The starting design is an antibody Fv modelled against CutA, the periplasmic divalent cation tolerance protein of Candidatus Omnitrophota. Every structure and binding verdict here comes from computation, not experiment.

CutA: MKYCMVFMTAPQGPEARSLADMLLKKRLCACVNIVKGMASFFWWQGRIDAARESLLIAKTEQRLLKKIVREVRRVHSYSVCEIIAMPIVAGSAPYLEWISASLRKGRTA

Starting Fv: VH: QVQLKESGPDLVQPSQTLSLTCTVSGFSLTSYHVHWVRQPPGKGLEWVGTLKSAGVTDYNSALKSRLSISRDTSKNQVFLKLSSLETEDTAMYYCTRNSSGERYSRALQYWGQGTSVTVSS VL: DIQMTQTTSSLSASLGDRVTFSCRASQDISNYVNWYQQKPDGTVKLLIFYASKLQSGVPSRFSGSGSGTDYSLTIANLEQEDFATYFCQQGYNYHLTFGSGTKLEIK

This is the structural model for those sequences.
């Protein structure tokens, strides 16, 4: 199984939690970490601009990336969303197995 | 150049359905949000709803039961339908596009000139 | 819903004056406030976004400030074209809301 981390940004406020809830309820991610208060610096209209954002880090299987992008774009306030992924090249076996188990539909403990 | 232009009837009767069209140019409907905003005579601006770049909608809760917003991406058009019209729906109707595909997507950078709609018997 | 309150419905000022428009949100909106100018012909233009950032093509005599629940728009050295109505708007959540507007009239 190929696993990945998905990095996403959202405006400060309730949207980051709403995105995380949607992803978890649809079994698109096993876990979502939210880091509030991230300082973002970026090019905007020929100048370097700044904003405060929330960072979301999701753990999932690479096979779900296309669906994650589609579902996040449907609900995200940004019309062009930051959704990028990195492969998980190694990890503790019990944790990686837990990711896969959490993504399967069925009985919950 | 980014442009938005509203069109539709200027006079409609109560209980009928208002149908407005926003024709856009200079950007793709799949890359930006388009919003509808209205202004009753002598009053302030009221957000009506949003068609997101992904094709889904958010509606003002006060209008949601009577409201439908849709698009035809091939014709660069966004549509507003408001059913069961009341005289209180008399307003100038604007379509607008968000500022950024990014962090400022809820700032309304580009506005149409507006189209006046009167709901009267 | 988040209410945006502009308690002053009109202001009078002369050419060259400095004026400040006030806007209060019903909750902390983390600087997600935008300011618009509406000319008498109905034309609407974005001036300031994210509380203090100047939109491209807007004269530098316009500025925005504030945080939390309290926000302001300031125009320095008023010119003839600045006599219009000014609205604040919150973009904190998807249900966008506007203030009632403050009309700037020539004294």

Numbering runs sequentially along each chain; antibody residues are marked VH or VL, and unmarked ones are CutA's. CDR-H3 lies against the Ser77–Val80 loop and the strand residues Phe42 and Trp44, forming salt bridges to Glu15 and Glu53. CDR-H1 and CDR-H2 meet the Arg73–Ser79 stretch, while VL covers Pro11–Pro14 and Asp49–Ala51. Each candidate is compared with its parent, the best design so far.

Problem: What does VH His33→Asn/VH Glu102→Phe do?

Solution: It is predicted to improve binding and becomes the parent. In CDR-H3, VH Phe102 packs against Tyr78 and Val80, a hydrophobic patch the glutamate only grazes. In CDR-H1, VH Asn33 keeps the hydrogen bond to Ser77's backbone but loses Ser79 packing. The new ring plausibly helps, though neither swap is isolated.

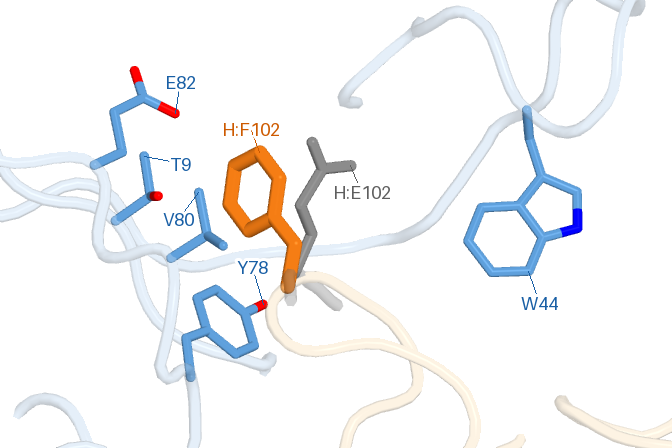
VH Glu102→Phe near Tyr78 and Val80, with the old side chain gray, the new orange and CutA residues blue. In every panel, a dashed line is a polar contact in that particular model; the discussion ignores those that don't recur across predictions.

Problem: How does VH Arg106→His/VL Tyr50→Phe fare?

Solution: It is predicted to impair binding greatly, leaving no reliable pose. The parent's VH Arg106 pairs with Glu15, and VL Tyr50 hydrogen-bonds to Arg52's backbone. Mostly neutral histidine and hydroxyl-free phenylalanine probably sustain neither link.

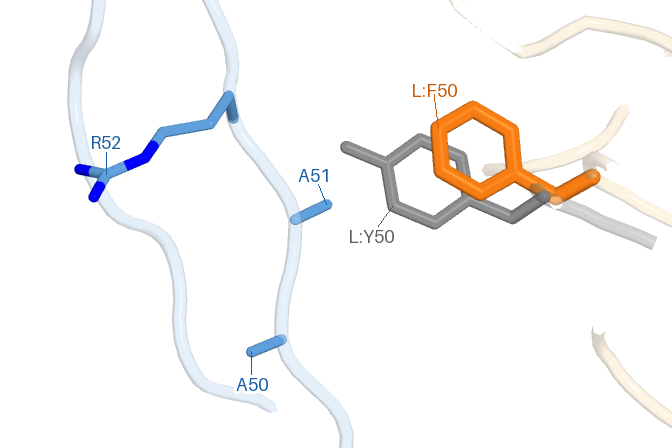
VL Tyr50→Phe beside Ala51 and Arg52.

Problem: What follows from VH Ser100→Arg/VH Phe102→Tyr?

Solution: Predicted binding is severely impaired, and the complex cannot be modelled confidently. Arginine may crowd Trp44, where the small serine sits, while tyrosine brings a polar hydroxyl to the Tyr78–Val80 patch.

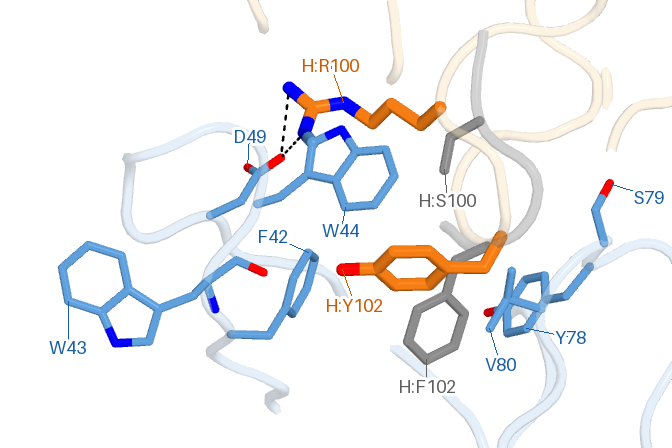
VH Ser100→Arg/VH Phe102→Tyr near Trp44, Tyr78 and Val80.

Problem: What about VH Asn33→His/VH Val56→Ala/VH Phe102→Val?

Solution: This candidate is predicted to impair binding. All three positions keep their partners, but smaller side chains presumably cover Arg74, Tyr78 and Val80 less fully. Despite gains in CDR-H2, the Glu15 salt bridge and VL Tyr50's contacts disappear.

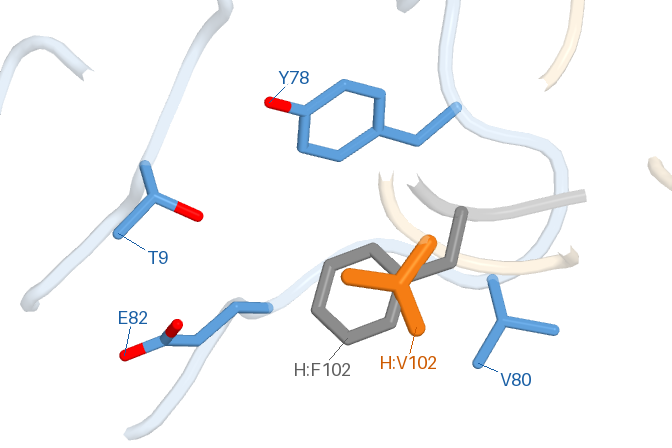
VH Phe102→Val beside Tyr78 and Val80.

Problem: How does VH Asn33→Ile/VL Tyr92→Gln compare?

Solution: A large impairment is predicted, with no dependable structure. Isoleucine's side chain cannot hydrogen-bond to Ser77, and glutamine lacks the CDR-L3 ring that rests on Gly13 and Pro14. Either loss could matter.

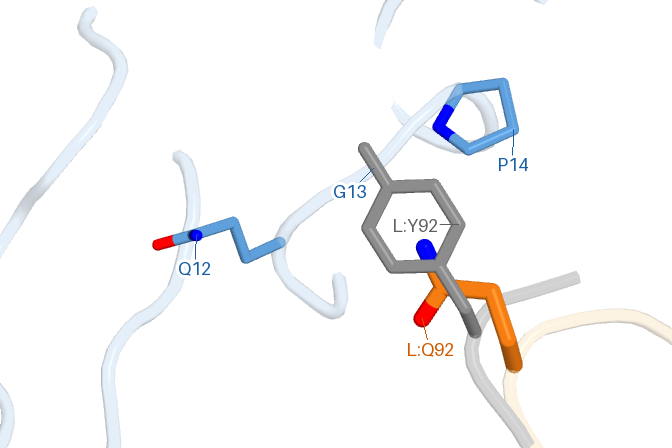
VL Tyr92→Gln beside Gly13 and Pro14.

Problem: What happens with VH Asn33→Val/VH Ala54→Val/VL Tyr92→Phe?

Solution: These swaps are predicted to impair binding sharply, leaving the placement uncertain. The ring facing Pro14 remains, so suspicion falls more on removing Ser77's polar partner or adding bulk against Arg74.

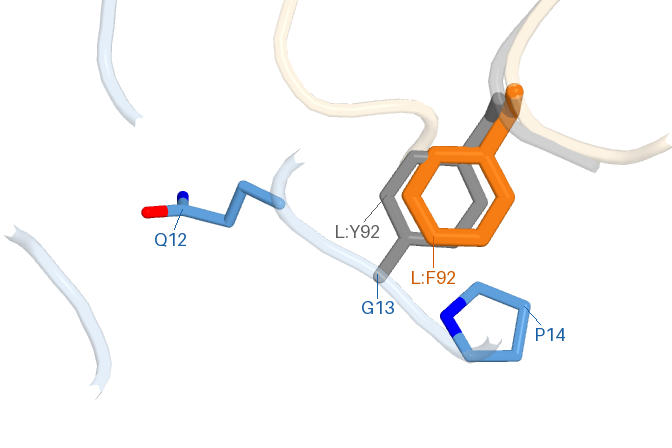
VL Tyr92→Phe near Gln12, Gly13 and Pro14.

Problem: What is the effect of VH Ser100→Val/VL Ser30→Asn?

Solution: The pair is predicted to impair binding greatly, and no trustworthy pose emerges. The parent's serines sit against Trp44 and Gln12, respectively, and one or both sites may lack room for more.

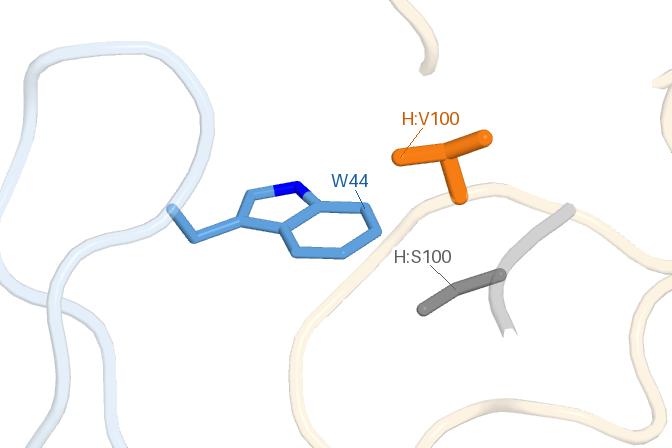
VH Ser100→Val beside Trp44, overlaid on the parent's pose.

Problem: Where does VH Tyr32→Ile/VH Phe102→Tyr/VH Ser105→Ala lead?

Solution: Predicted binding is heavily impaired, with the pose unresolved. VH Tyr32 only brushes Ser79, whereas VH Ser105 hydrogen-bonds to Ser77, and alanine lacks its hydroxyl. VH Tyr102 again accompanies a large drop, though its own share is unknown.

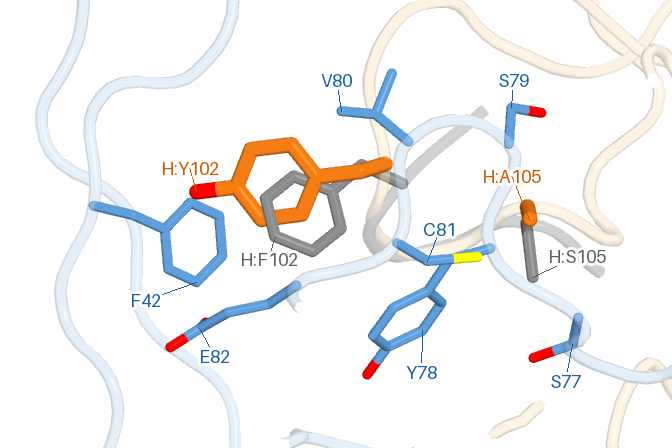
VH Phe102→Tyr/VH Ser105→Ala near Ser77, Tyr78 and Val80.

Problem: What does VH Lys52→Arg/VH Ser105→Asn do?

Solution: It is predicted to impair binding. The hydrogen bonds from these positions to Val75 and Ser77 survive, and some packing is added, but VH Asn33 loses Ser77 and VH Val56 loses Arg74. The larger replacements may displace their neighbours.

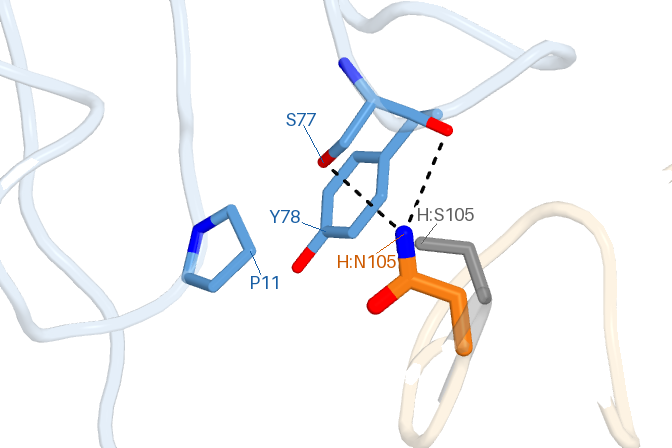
VH Ser105→Asn beside Ser77 and Tyr78.

Problem: How does VH Phe102→Val fare alone?

Solution: It is predicted to impair binding severely, yielding no convincing complex. Hydrophobicity alone seems insufficient at Tyr78 and Val80 without the ring's reach. The contacts do not explain why the earlier triple swap containing this valine suffers less.

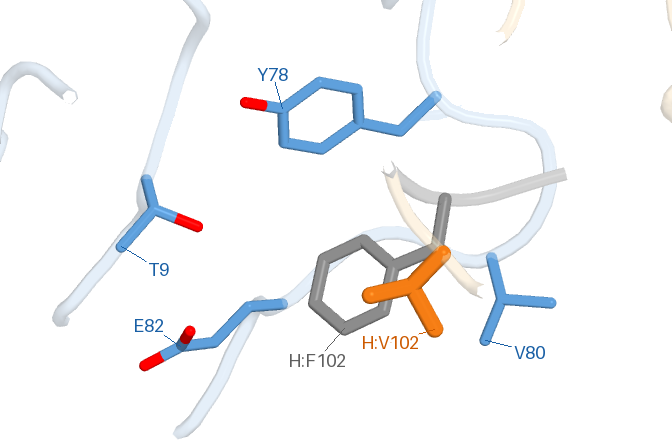
VH Phe102→Val near Tyr78, Val80 and Glu82.

Problem: And VH Phe102→His?

Solution: Histidine is predicted to impair binding. Its ring still meets Tyr78 but loses Val80, suggesting that the larger, less polar phenylalanine spans the patch better.

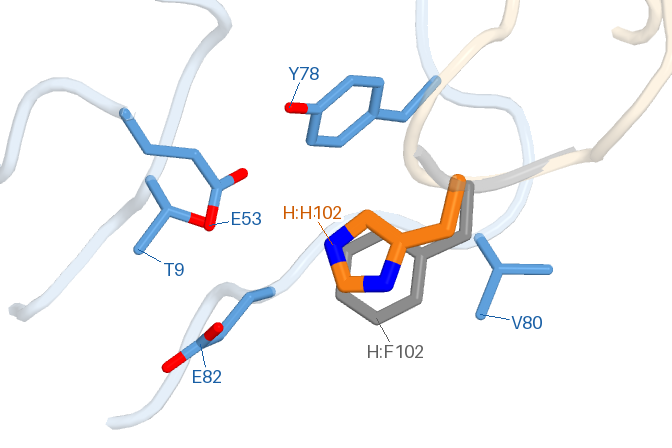
VH Phe102→His beside Tyr78 and Val80.

Problem: What comes of VH Gly101→Lys?

Solution: This swap is predicted to improve binding and is carried forward. The backbone-to-backbone hydrogen bonds with Ser79 and Val80 persist, and lysine adds packing against Val80, probably through its hydrocarbon stem. VH Ser53 also gains a hydrogen bond to Ser79, and VH Arg103 meets Tyr78.

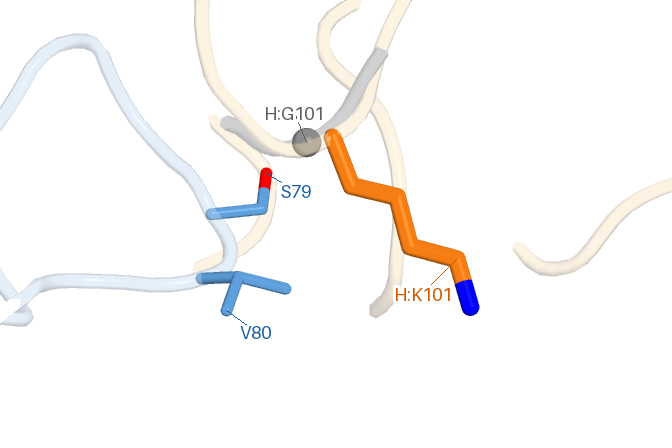
VH Gly101→Lys beside Ser79 and Val80.

Problem: What about VH Lys52→Phe/VH Arg103→Tyr?

Solution: Together they are predicted to impair binding greatly, with no credible pose. Phenylalanine cannot replace lysine's hydrogen bond to Val75's backbone, and tyrosine lacks the charge with which arginine bridges Glu53 and Glu82.

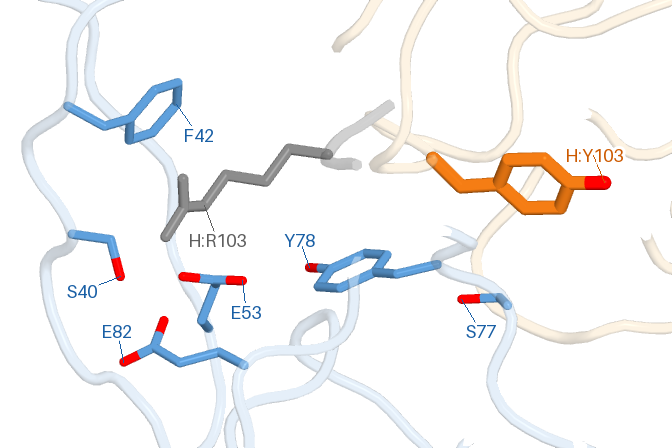
VH Arg103→Tyr near Phe42, Glu53 and Glu82, overlaid on the parent's pose.

Problem: How does VH Lys52→Trp compare?

Solution: A large impairment is predicted, and the Fv cannot be placed reliably. Tryptophan is probably too bulky for the CDR-H2 site where slender lysine reaches Val75.

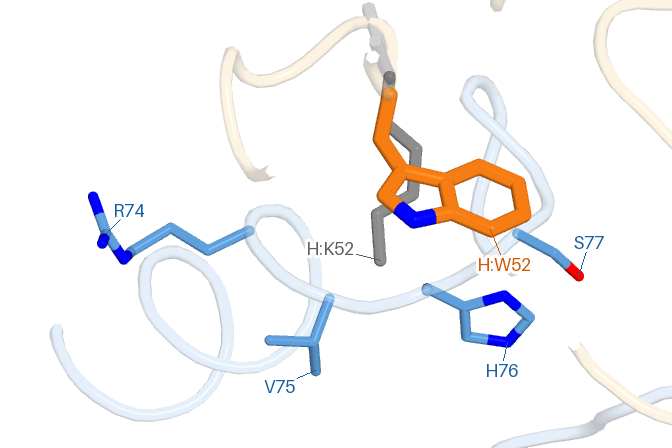
VH Lys52→Trp near Arg74, Val75 and His76.

Problem: What happens with VH Tyr104→Phe/VL Phe49→Leu/VL Tyr92→Phe?

Solution: The trio is predicted to improve binding, giving a new parent. VH Phe104 gives up a hydrogen bond to Asp49 but packs against Ala51 as well as Phe42 and Trp44. VL Phe92 adds Gln12 to its contacts, while framework VL Leu49 largely withdraws from Trp44. Broader ring packing may outweigh the losses, though no single swap can be credited.

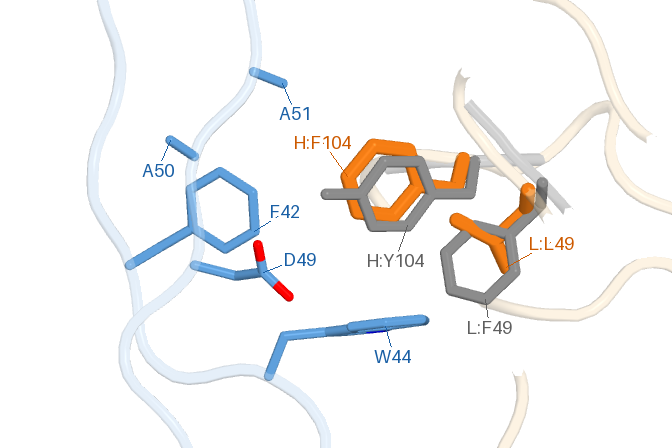
VH Tyr104→Phe/VL Phe49→Leu near Phe42, Trp44, Asp49 and Ala51.

Problem: What is the effect of VH Phe102→Arg/VL Lys53→His?

Solution: Predicted binding is essentially unchanged, so the parent stays. VH Arg102 retains the Tyr78 and Val80 packing, adding a hydrogen bond to Val80's backbone and a salt bridge to Glu82. In CDR-L2, VL His53 still touches Asp49 but forfeits that salt bridge and the bond to Ala50. Gains and losses may cancel.

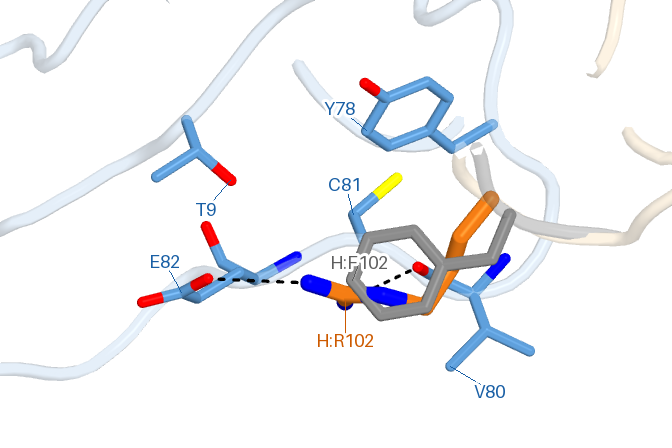
VH Phe102→Arg beside Tyr78, Val80 and Glu82.

Problem: Where does VH Lys101→Arg/VH Arg103→Gln lead?

Solution: It is predicted to impair binding sharply, without a settled pose. The first swap conserves charge beside Val80, so the likelier cause is glutamine's inability to form salt bridges with Glu53 and Glu82.

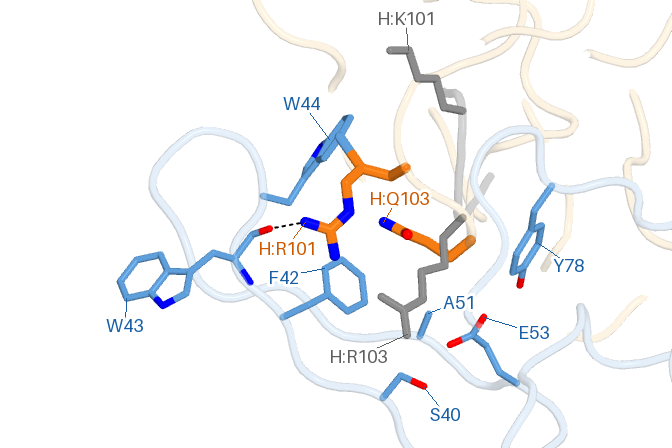
VH Lys101→Arg/VH Arg103→Gln with Phe42, Trp44 and Glu53.

Problem: How does VH Asn33→His/VH Lys52→Phe/VL Phe92→Tyr fare?

Solution: This candidate is predicted to impair binding. VH His33 gains contacts and VL Tyr92 keeps the same partners, but VH Phe52 rests on Val75 without a hydrogen bond. VH Ser53 also loses Ser79 and VH Phe102 loses Val80, which may tip the balance.

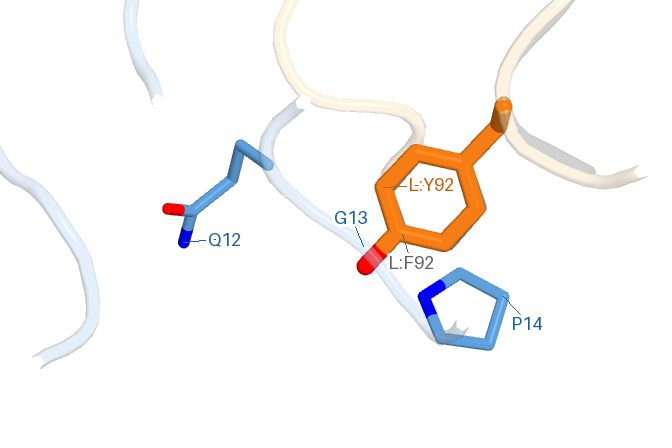
VL Phe92→Tyr beside Gln12, Gly13 and Pro14.

The best design carries VH His33→Asn/VH Gly101→Lys/VH Glu102→Phe/VH Tyr104→Phe/VL Phe49→Leu/VL Tyr92→Phe and is predicted to bind far better than the start.

Its sequence: VH: QVQLKESGPDLVQPSQTLSLTCTVSGFSLTSYNVHWVRQPPGKGLEWVGTLKSAGVTDYNSALKSRLSISRDTSKNQVFLKLSSLETEDTAMYYCTRNSSKFRFSRALQYWGQGTSVTVSS VL: DIQMTQTTSSLSASLGDRVTFSCRASQDISNYVNWYQQKPDGTVKLLILYASKLQSGVPSRFSGSGSGTDYSLTIANLEQEDFATYFCQQGFNYHLTFGSGTKLEIK

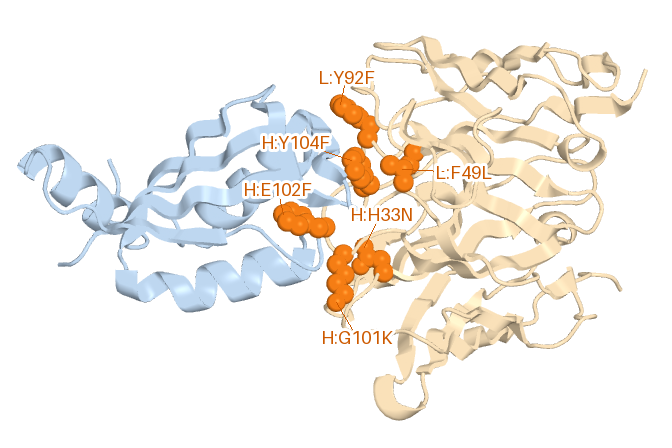
The final complex, with CutA pale blue, the Fv pale orange and changed side chains as orange spheres.

Against CutA, the predictions favor an interface centred on CDR-H3. VH 101 pairs with the Ser79–Val80 backbone and benefits from lysine's added packing. VH 102 needs to span Tyr78 and Val80, as phenylalanine does, with arginine a possible alternative. Arginines at VH 103 and VH 106 meet the glutamates, and an aromatic VH 104 covers Phe42 and Trp44. Around this core, the models prefer hydrogen-bonding VH Asn33, VH Lys52 and VH Ser105 facing Val75 and Ser77, VL Tyr50 and VL Lys53 along Asp49–Arg52, and a ring at VL 92 over Gly13 and Pro14.

The clearest things to avoid are valine or histidine at VH 102 and tryptophan at VH 52. Combined swaps also argue, less directly, against enlarging VH Ser100, placing tyrosine at VH 102, making VH 33 aliphatic or removing either CDR-H3 arginine's charge.